Shaping a nanobody against a YecA family protein

Let's begin with a glutamate. It sits on a helix of our target, a YecA family protein from Ramlibacter albus, carrying a negative charge among hydrophobic neighbors, and two loops of our nanobody meet around it. Everything I say about structure and binding is inferred by computation, and none of it has been observed in an experiment.

Here is the target, which may be one domain of the protein: MEQEMLSTVDGYRAMVFFIEHLFEMTRSDDLAGILGGLQVAADGRPMDPAAWTDWLDAVSRARLNSHSDEL

And here is the starting nanobody, numbered sequentially rather than by an antibody scheme: EVQLVESGGGLVRAGGSLRLSCAASLRLDDSGIFNVGWFRQDPGKEREFVAAIILIGGYTSYPDSVKGRFTISKDNARNAVYLQMNNLKPEDTAVYYCAVGRGFVLVEEEYDYWGQGTQVTVSS

The two are predicted to dock like this:
Amino acid sequence: MEQEMLSTVDGYRAMVFFIEHLFEMTRSDDLAGILGGLQVAADGRPMDPAAWTDWLDAVSRARLNSHSDEL
Amino acid sequence: EVQLVESGGGLVRAGGSLRLSCAASLRLDDSGIFNVGWFRQDPGKEREFVAAIILIGGYTSYPDSVKGRFTISKDNARNAVYLQMNNLKPEDTAVYYCAVGRGFVLVEEEYDYWGQGTQVTVSS
């Protein structure tokens, strides 16, 4: 059985889309400001390199907490 | 349904200026998470991103090839978005399209509505 995988770049984009959804539901000014700092440039990369670094740290944390696979 | 109409294209000499406008049938305000983009395309080539404005927050984005020469802006009274193009170069010659999409992801695939385009020709 083949696992579905996202690249770290596609994962970042998915995170942005998820936060956009939360903004539409709440209209929170804080979420709008957060989204401004998370923008994805036309080339598909995060516009702010610091946001990219923070994202990779979060991905690493999520991978370390995976306990569904002993293989 | 969103209808977009570009105008302001034409023939101009290198070093000159043009202002393109994009008029929309949809109300373009910050009540949604709309962004308006400008793209350009030479015949036989891929479409190139030129500018975008995210209407909530007013964030703007430009590639290095036009940064400092092009400015995107919004006119709420006319429900229009403008692209001011200064210091034009022959390589800026293209058909220019405005597009409307949602959100903070500026890749071409996120733009759902496109205008028919306006020709800009920059002669040397």

That glutamate is the target's Glu20. The nanobody's Ile33, in CDR1, leans against it, and Phe104, in CDR3, lies between it and the target's Leu35, Gly36 and Gln39. CDR3 then runs along the target loop from Val40 to Ala42, while CDR2 covers Phe23, Gly36 and Gln39. Mutations are always in the nanobody, and each design is built on, and compared with, the running best.

Our first design combines Arg102→Ser and Phe104→Leu, and it is expected to reduce affinity sharply. These CDR3 changes remove a salt bridge to the target's Glu24 and the ring beside Glu20. No reliable binding mode emerges, and we can't divide the blame.

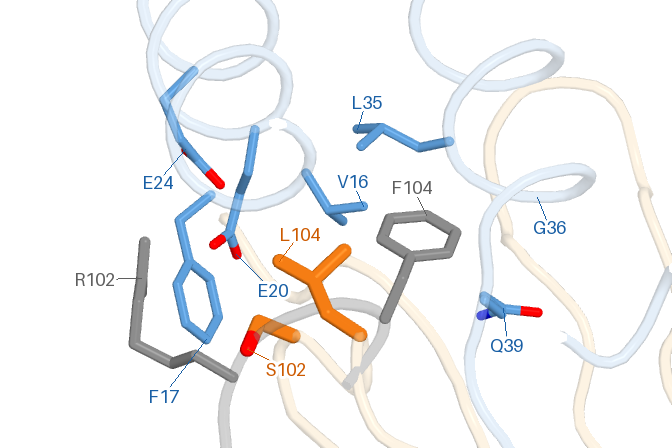
Phe104→Leu and Arg102→Ser near the target's Glu20, Glu24 and Leu35, with old side chains gray, new ones orange and target residues blue. Each close-up shows one of several predicted models, with close polar atoms joined by dashes; the description keeps to bonds found in a majority of the models.

Next comes Val107→Phe, which is predicted to destabilize the complex. Valine rests against the target's Ala42, and the ring also reaches Arg13, Val40 and Gly44. Those added contacts don't explain the loss, though the bulk may sit awkwardly against this loop.

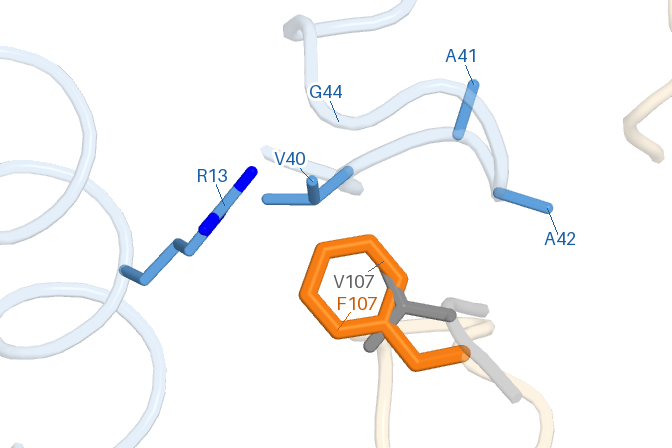
Val107→Phe beside the target's Arg13, Val40, Ala42 and Gly44.

With Ser31→Phe and Leu106→Val, we expect a large reduction in affinity. Ser31 in CDR1 makes a backbone hydrogen bond with the target's Arg27, and Leu106 pairs backbone to backbone with Val40. New side chains could in principle keep such bonds, but the nanobody can no longer be placed with confidence.

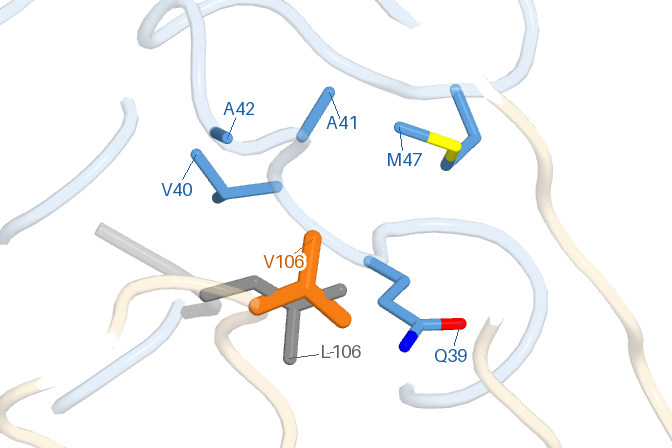
Leu106→Val along the target's Val40, Ala41, Ala42 and Met47.

Val105→Met, on its own, is predicted to destabilize the complex severely. The valine nestles among the target's Val16, Phe17 and Val40, and the mutant has no trustworthy pose. Methionine is hydrophobic too, so its length or lack of branching is the likelier problem.

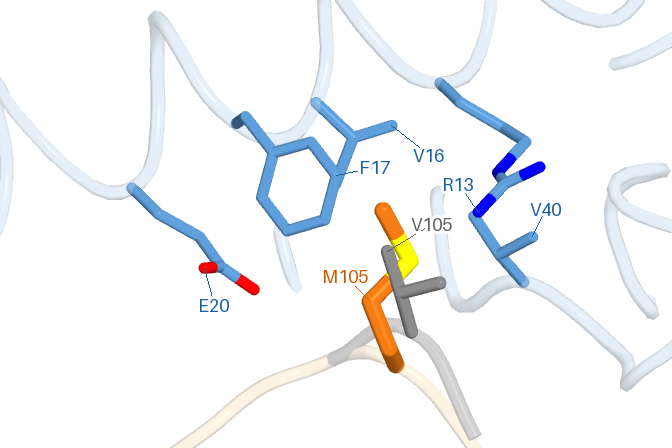
Val105→Met among the target's Val16, Phe17 and Val40.

Now take Gly103→Lys with Glu110→Phe. Affinity is expected to fall steeply. In CDR3, the glycine only grazes the target's Glu20, and the glutamate lies against Phe17. Opposite charges and paired rings sound attractive, yet no dependable complex forms to show us which mutation is at fault.

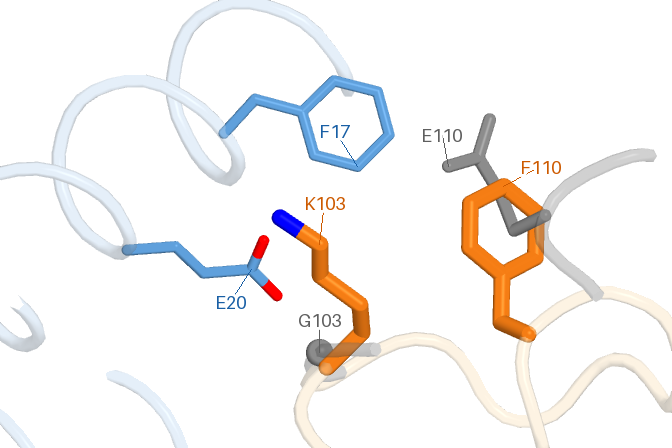
Gly103→Lys and Glu110→Phe facing the target's Phe17 and Glu20.

Gly32→Gln together with Glu110→Leu is expected to enhance affinity. Position 32, in CDR1, just brushes the target's Arg27 either way. Position 110 stays against Phe17, now offering that ring a hydrocarbon in place of a charge. That is a plausible source of the gain, although neither mutation is isolated. Both enter the running best.

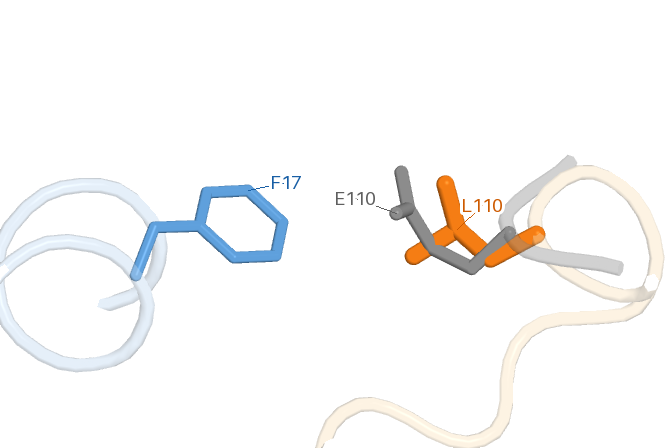
Glu110→Leu next to the target's Phe17.

For Ile54→Arg and Phe104→Ser, the prediction is a strongly destabilized complex. Ile54 in CDR2 and Phe104 both contact the target's Gln39, and the design trades these hydrophobic groups for a charge and a small hydroxyl. Its placement is too uncertain to interpret.

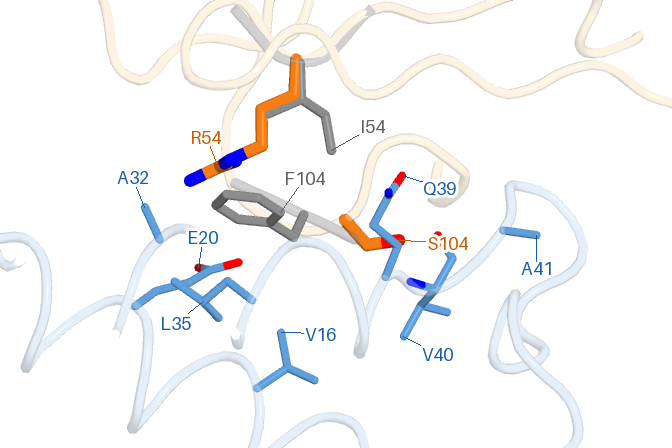
Phe104→Ser and Ile54→Arg, laid onto the earlier design's pose, near the target's Glu20, Leu35 and Gln39.

The single mutation Gly103→His is predicted to stabilize the complex. Where glycine offers almost nothing, histidine lies against the target's Phe17 and Glu20 and hydrogen-bonds to the glutamate. A polar ring seems well suited to such a mixed surface. The nanobody's Leu106 also settles against Ala41, Ala42 and Met47. Val105 loses touch with Val16, and Arg102 gives up its salt bridge to Glu24, so that bridge appears dispensable. His103 joins the running best.

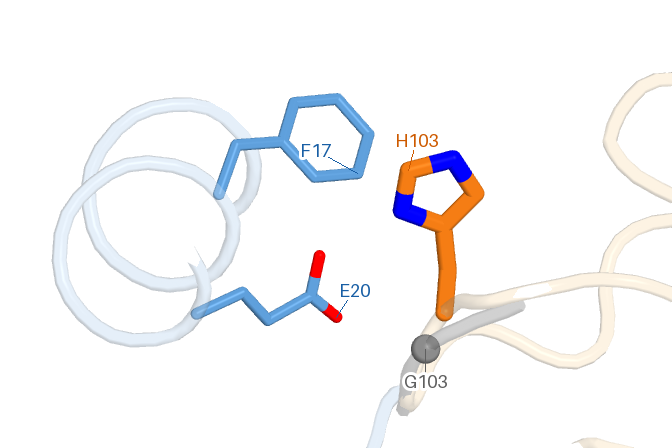
Gly103→His beside the target's Phe17 and Glu20.

We move to Phe104→Tyr plus Val107→Thr, a pair expected to enhance affinity. Tyrosine keeps the phenylalanine's contacts, including backbone hydrogen bonds to the target's Glu20 and Val40. Threonine rests on Ala42, which valine by now only skims, and its hydroxyl may suit this partly polar spot. The nanobody's Glu109 gains a salt bridge to Arg13, while Leu106 leaves Met47. We carry both mutations forward.

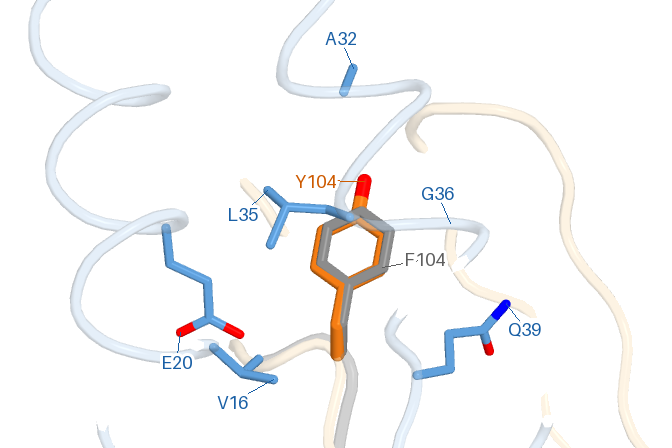
Phe104→Tyr among the target's Glu20, Leu35, Gly36 and Gln39.

What about Tyr59→Thr with Leu106→Val? A major destabilization is predicted. In CDR2, the short threonine hardly reaches the target's Gly36 and Gln39, which tyrosine covers. Val106 keeps the backbone bond to Val40 but swaps Ala42 for Met47. The nanobody's Phe49 and Thr107 also lose Ala42, and Tyr104 loses Gln39. A new hydrogen bond from Ser61 to Gln39 apparently can't make up for that.

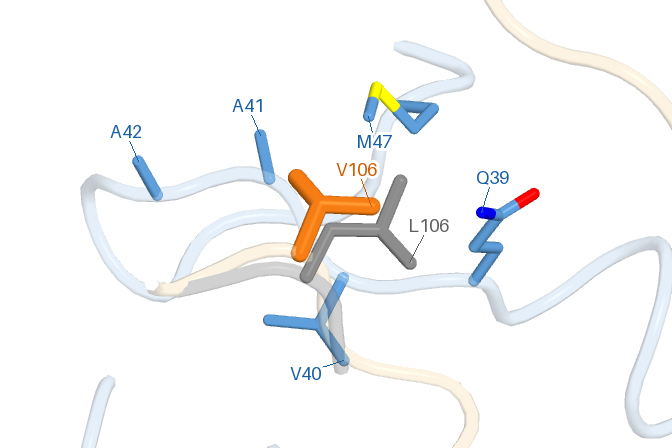
Leu106→Val against the target's Val40, Ala41, Ala42 and Met47.

His103→Gly and Tyr104→Phe together are expected to reduce affinity. Phenylalanine keeps the contacts at 104, but glycine gives up the target's Phe17 and the hydrogen bond to Glu20, and Leu106 slips off Ala41 and Ala42. Thr107 gains a hydrogen bond to Arg13 and Val105 regains Val16, but the missing histidine probably matters more.

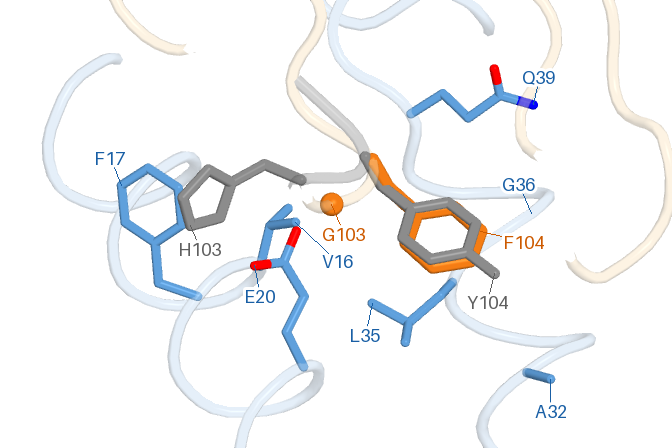
Tyr104→Phe and His103→Gly around the target's Phe17, Glu20 and Leu35.

The next design, Ser31→Gln with Tyr59→His, is predicted to destabilize the complex. Position 31 loses its backbone hydrogen bond to the target's Arg27. The smaller ring at 59 still covers Gly36 but no longer Gln39, and Ile33 drifts from Glu24. Either loop could account for the loss.

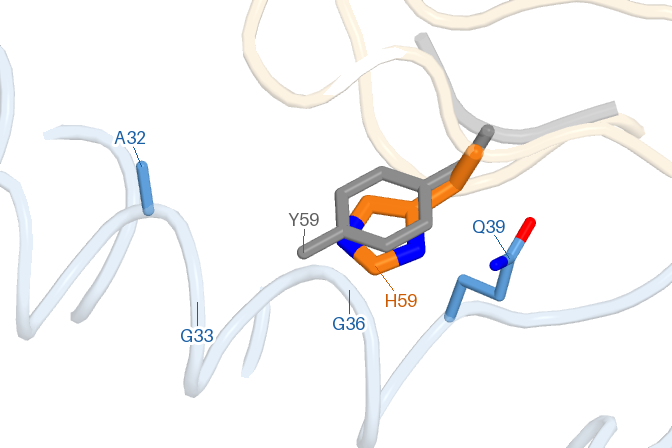
Tyr59→His near the target's Gly36 and Gln39.

When Ile33→Val accompanies Tyr104→Phe, we expect reduced affinity. Isoleucine spans the target's Glu20, Phe23 and Glu24, whereas valine, one carbon smaller, holds only Phe23. Position 104 keeps its contacts and Val105 picks up Val16, so suspicion falls on the thinner coverage of the helix.

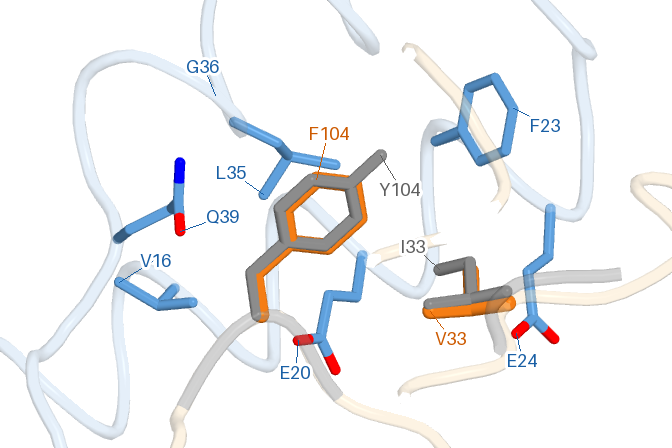
Tyr104→Phe and Ile33→Val by the target's Glu20, Phe23, Glu24 and Leu35.

Ile54→Leu and Val105→Ile are expected to leave affinity about the same. Leucine meets the target's Gln39 just as isoleucine does. Ile105 keeps Phe17 and Val40 and adds Arg13 and Val16. Unlike methionine, it retains valine's branching near the backbone, which may be why it fits. The running best stays as it is.

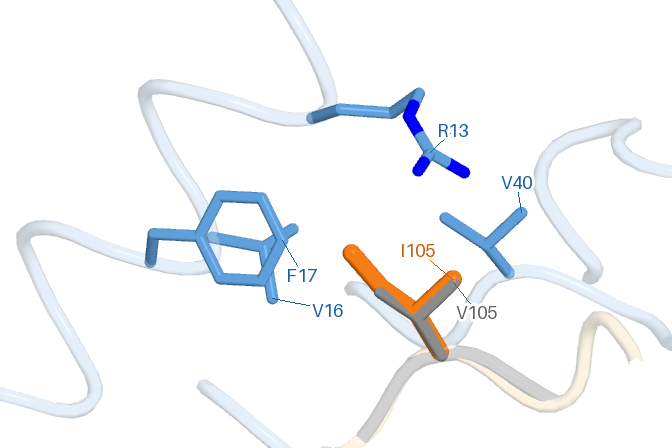
Val105→Ile among the target's Arg13, Val16, Phe17 and Val40.

Then we have Tyr104→Leu with Leu110→Glu, predicted to destabilize the complex greatly. The ring beside the target's Glu20 goes, a charge returns beside Phe17, and no convincing pose remains. The starting nanobody accommodates Glu110, which makes the missing ring the stronger suspect.

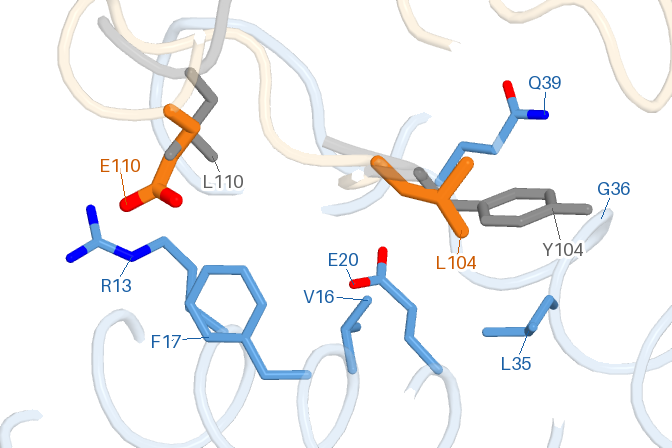
Tyr104→Leu and Leu110→Glu near the target's Phe17, Glu20 and Leu35.

Ser31→Gly paired with Ser61→Arg is expected to reduce affinity drastically. Glycine may loosen CDR1 where it bonds to the target's Arg27, and arginine may crowd the CDR2 edge, where serine scarcely meets Met47. Without a credible structure, these remain guesses.

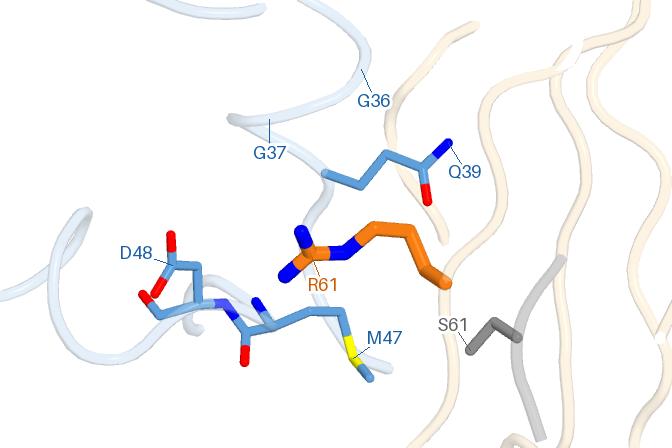
Ser61→Arg near the target's Gln39, Met47 and Asp48.

Tyr104→Ile, alone, is predicted to cause a large destabilization. Tyrosine fills the space between the target's Glu20, Leu35, Gly36 and Gln39, and with isoleucine the binding mode becomes uncertain. Hydrophobicity seems insufficient here. A flat ring probably fits best, consistent with the designs carrying leucine or serine.

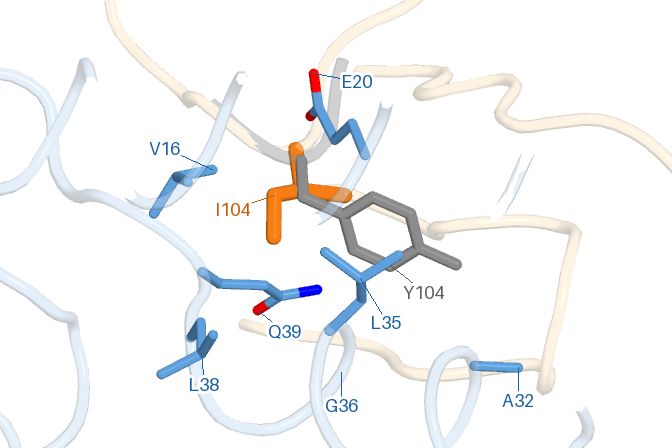
Tyr104→Ile among the target's Glu20, Leu35, Gly36 and Gln39.

For Ile33→Arg with Glu109→Phe, expected affinity drops a long way. Arginine might seem a partner for the target's Glu20 and Glu24, but it replaces a hydrophobic contact with Phe23, while Phe109 cannot form the salt bridge to Arg13. No clear pose emerges to separate the effects.

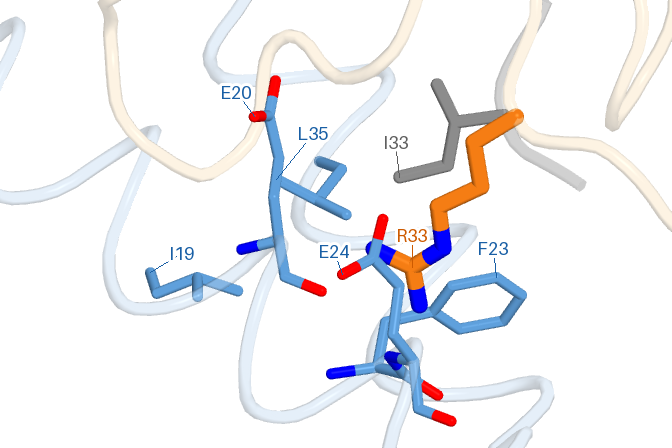
Ile33→Arg, laid onto the earlier design's pose, near the target's Glu20, Phe23 and Glu24.

Tyr104→Phe by itself is predicted to leave the complex about as stable as before. The ring keeps its contacts and backbone bonds, though Ile33 loses the target's Glu24, and the running best retains tyrosine. The hydroxyl therefore seems to matter little. That points to Val107→Thr for the earlier paired gain, and to His103→Gly and Ile33→Val for the losses in their respective designs.

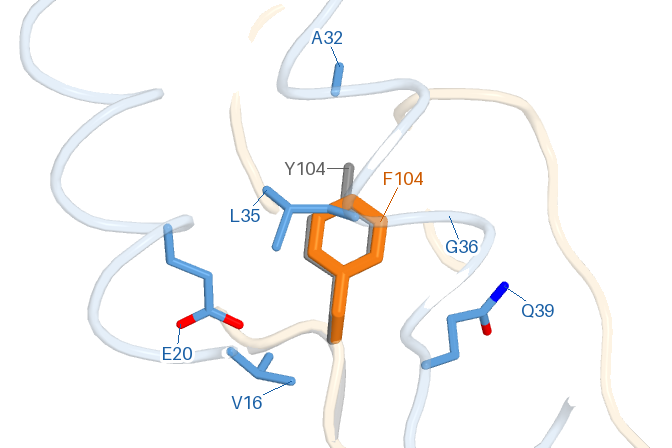
Tyr104→Phe among the target's Glu20, Leu35, Gly36 and Gln39.

So our overall best carries Gly32→Gln, Gly103→His, Phe104→Tyr, Val107→Thr and Glu110→Leu. Its interface is modelled with confidence, and it is expected to enhance affinity greatly over the start.

Here is its sequence: EVQLVESGGGLVRAGGSLRLSCAASLRLDDSQIFNVGWFRQDPGKEREFVAAIILIGGYTSYPDSVKGRFTISKDNARNAVYLQMNNLKPEDTAVYYCAVGRHYVLTEELYDYWGQGTQVTVSS

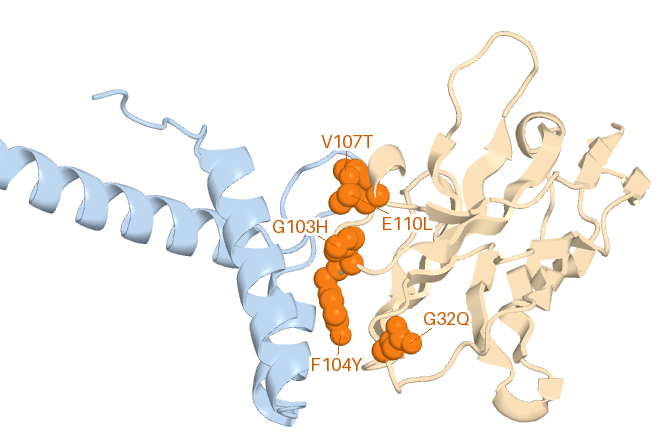
The whole final complex, with the target pale blue, the nanobody pale orange and side chains that differ from the start as orange spheres.

What does this target want from a binder? The predictions favor an interface centered on CDR3. They put an aromatic ring at 104, phenylalanine or tyrosine, between the target's Glu20 and Leu35, with backbone bonds from 104 and 106 to Val40. They favor histidine at 103 for Phe17 and Glu20, valine or isoleucine at 105, and a small threonine at 107 against Ala42. With less certainty, they support leucine at 106 and 110, and Glu109 opposite Arg13. Around that core, they favor keeping Ile33 across Glu20, Phe23 and Glu24, Tyr59 over Gly36 and Gln39, and Ser31 beside Arg27.

They argue against a nonaromatic residue at 104, methionine at 105, phenylalanine at 107 and a smaller side chain at 33. Every design adding a lysine or arginine is also predicted to bind far more weakly, though always with a second mutation. Matching the shape of this surface appears to count for more than simply adding contacts or charges.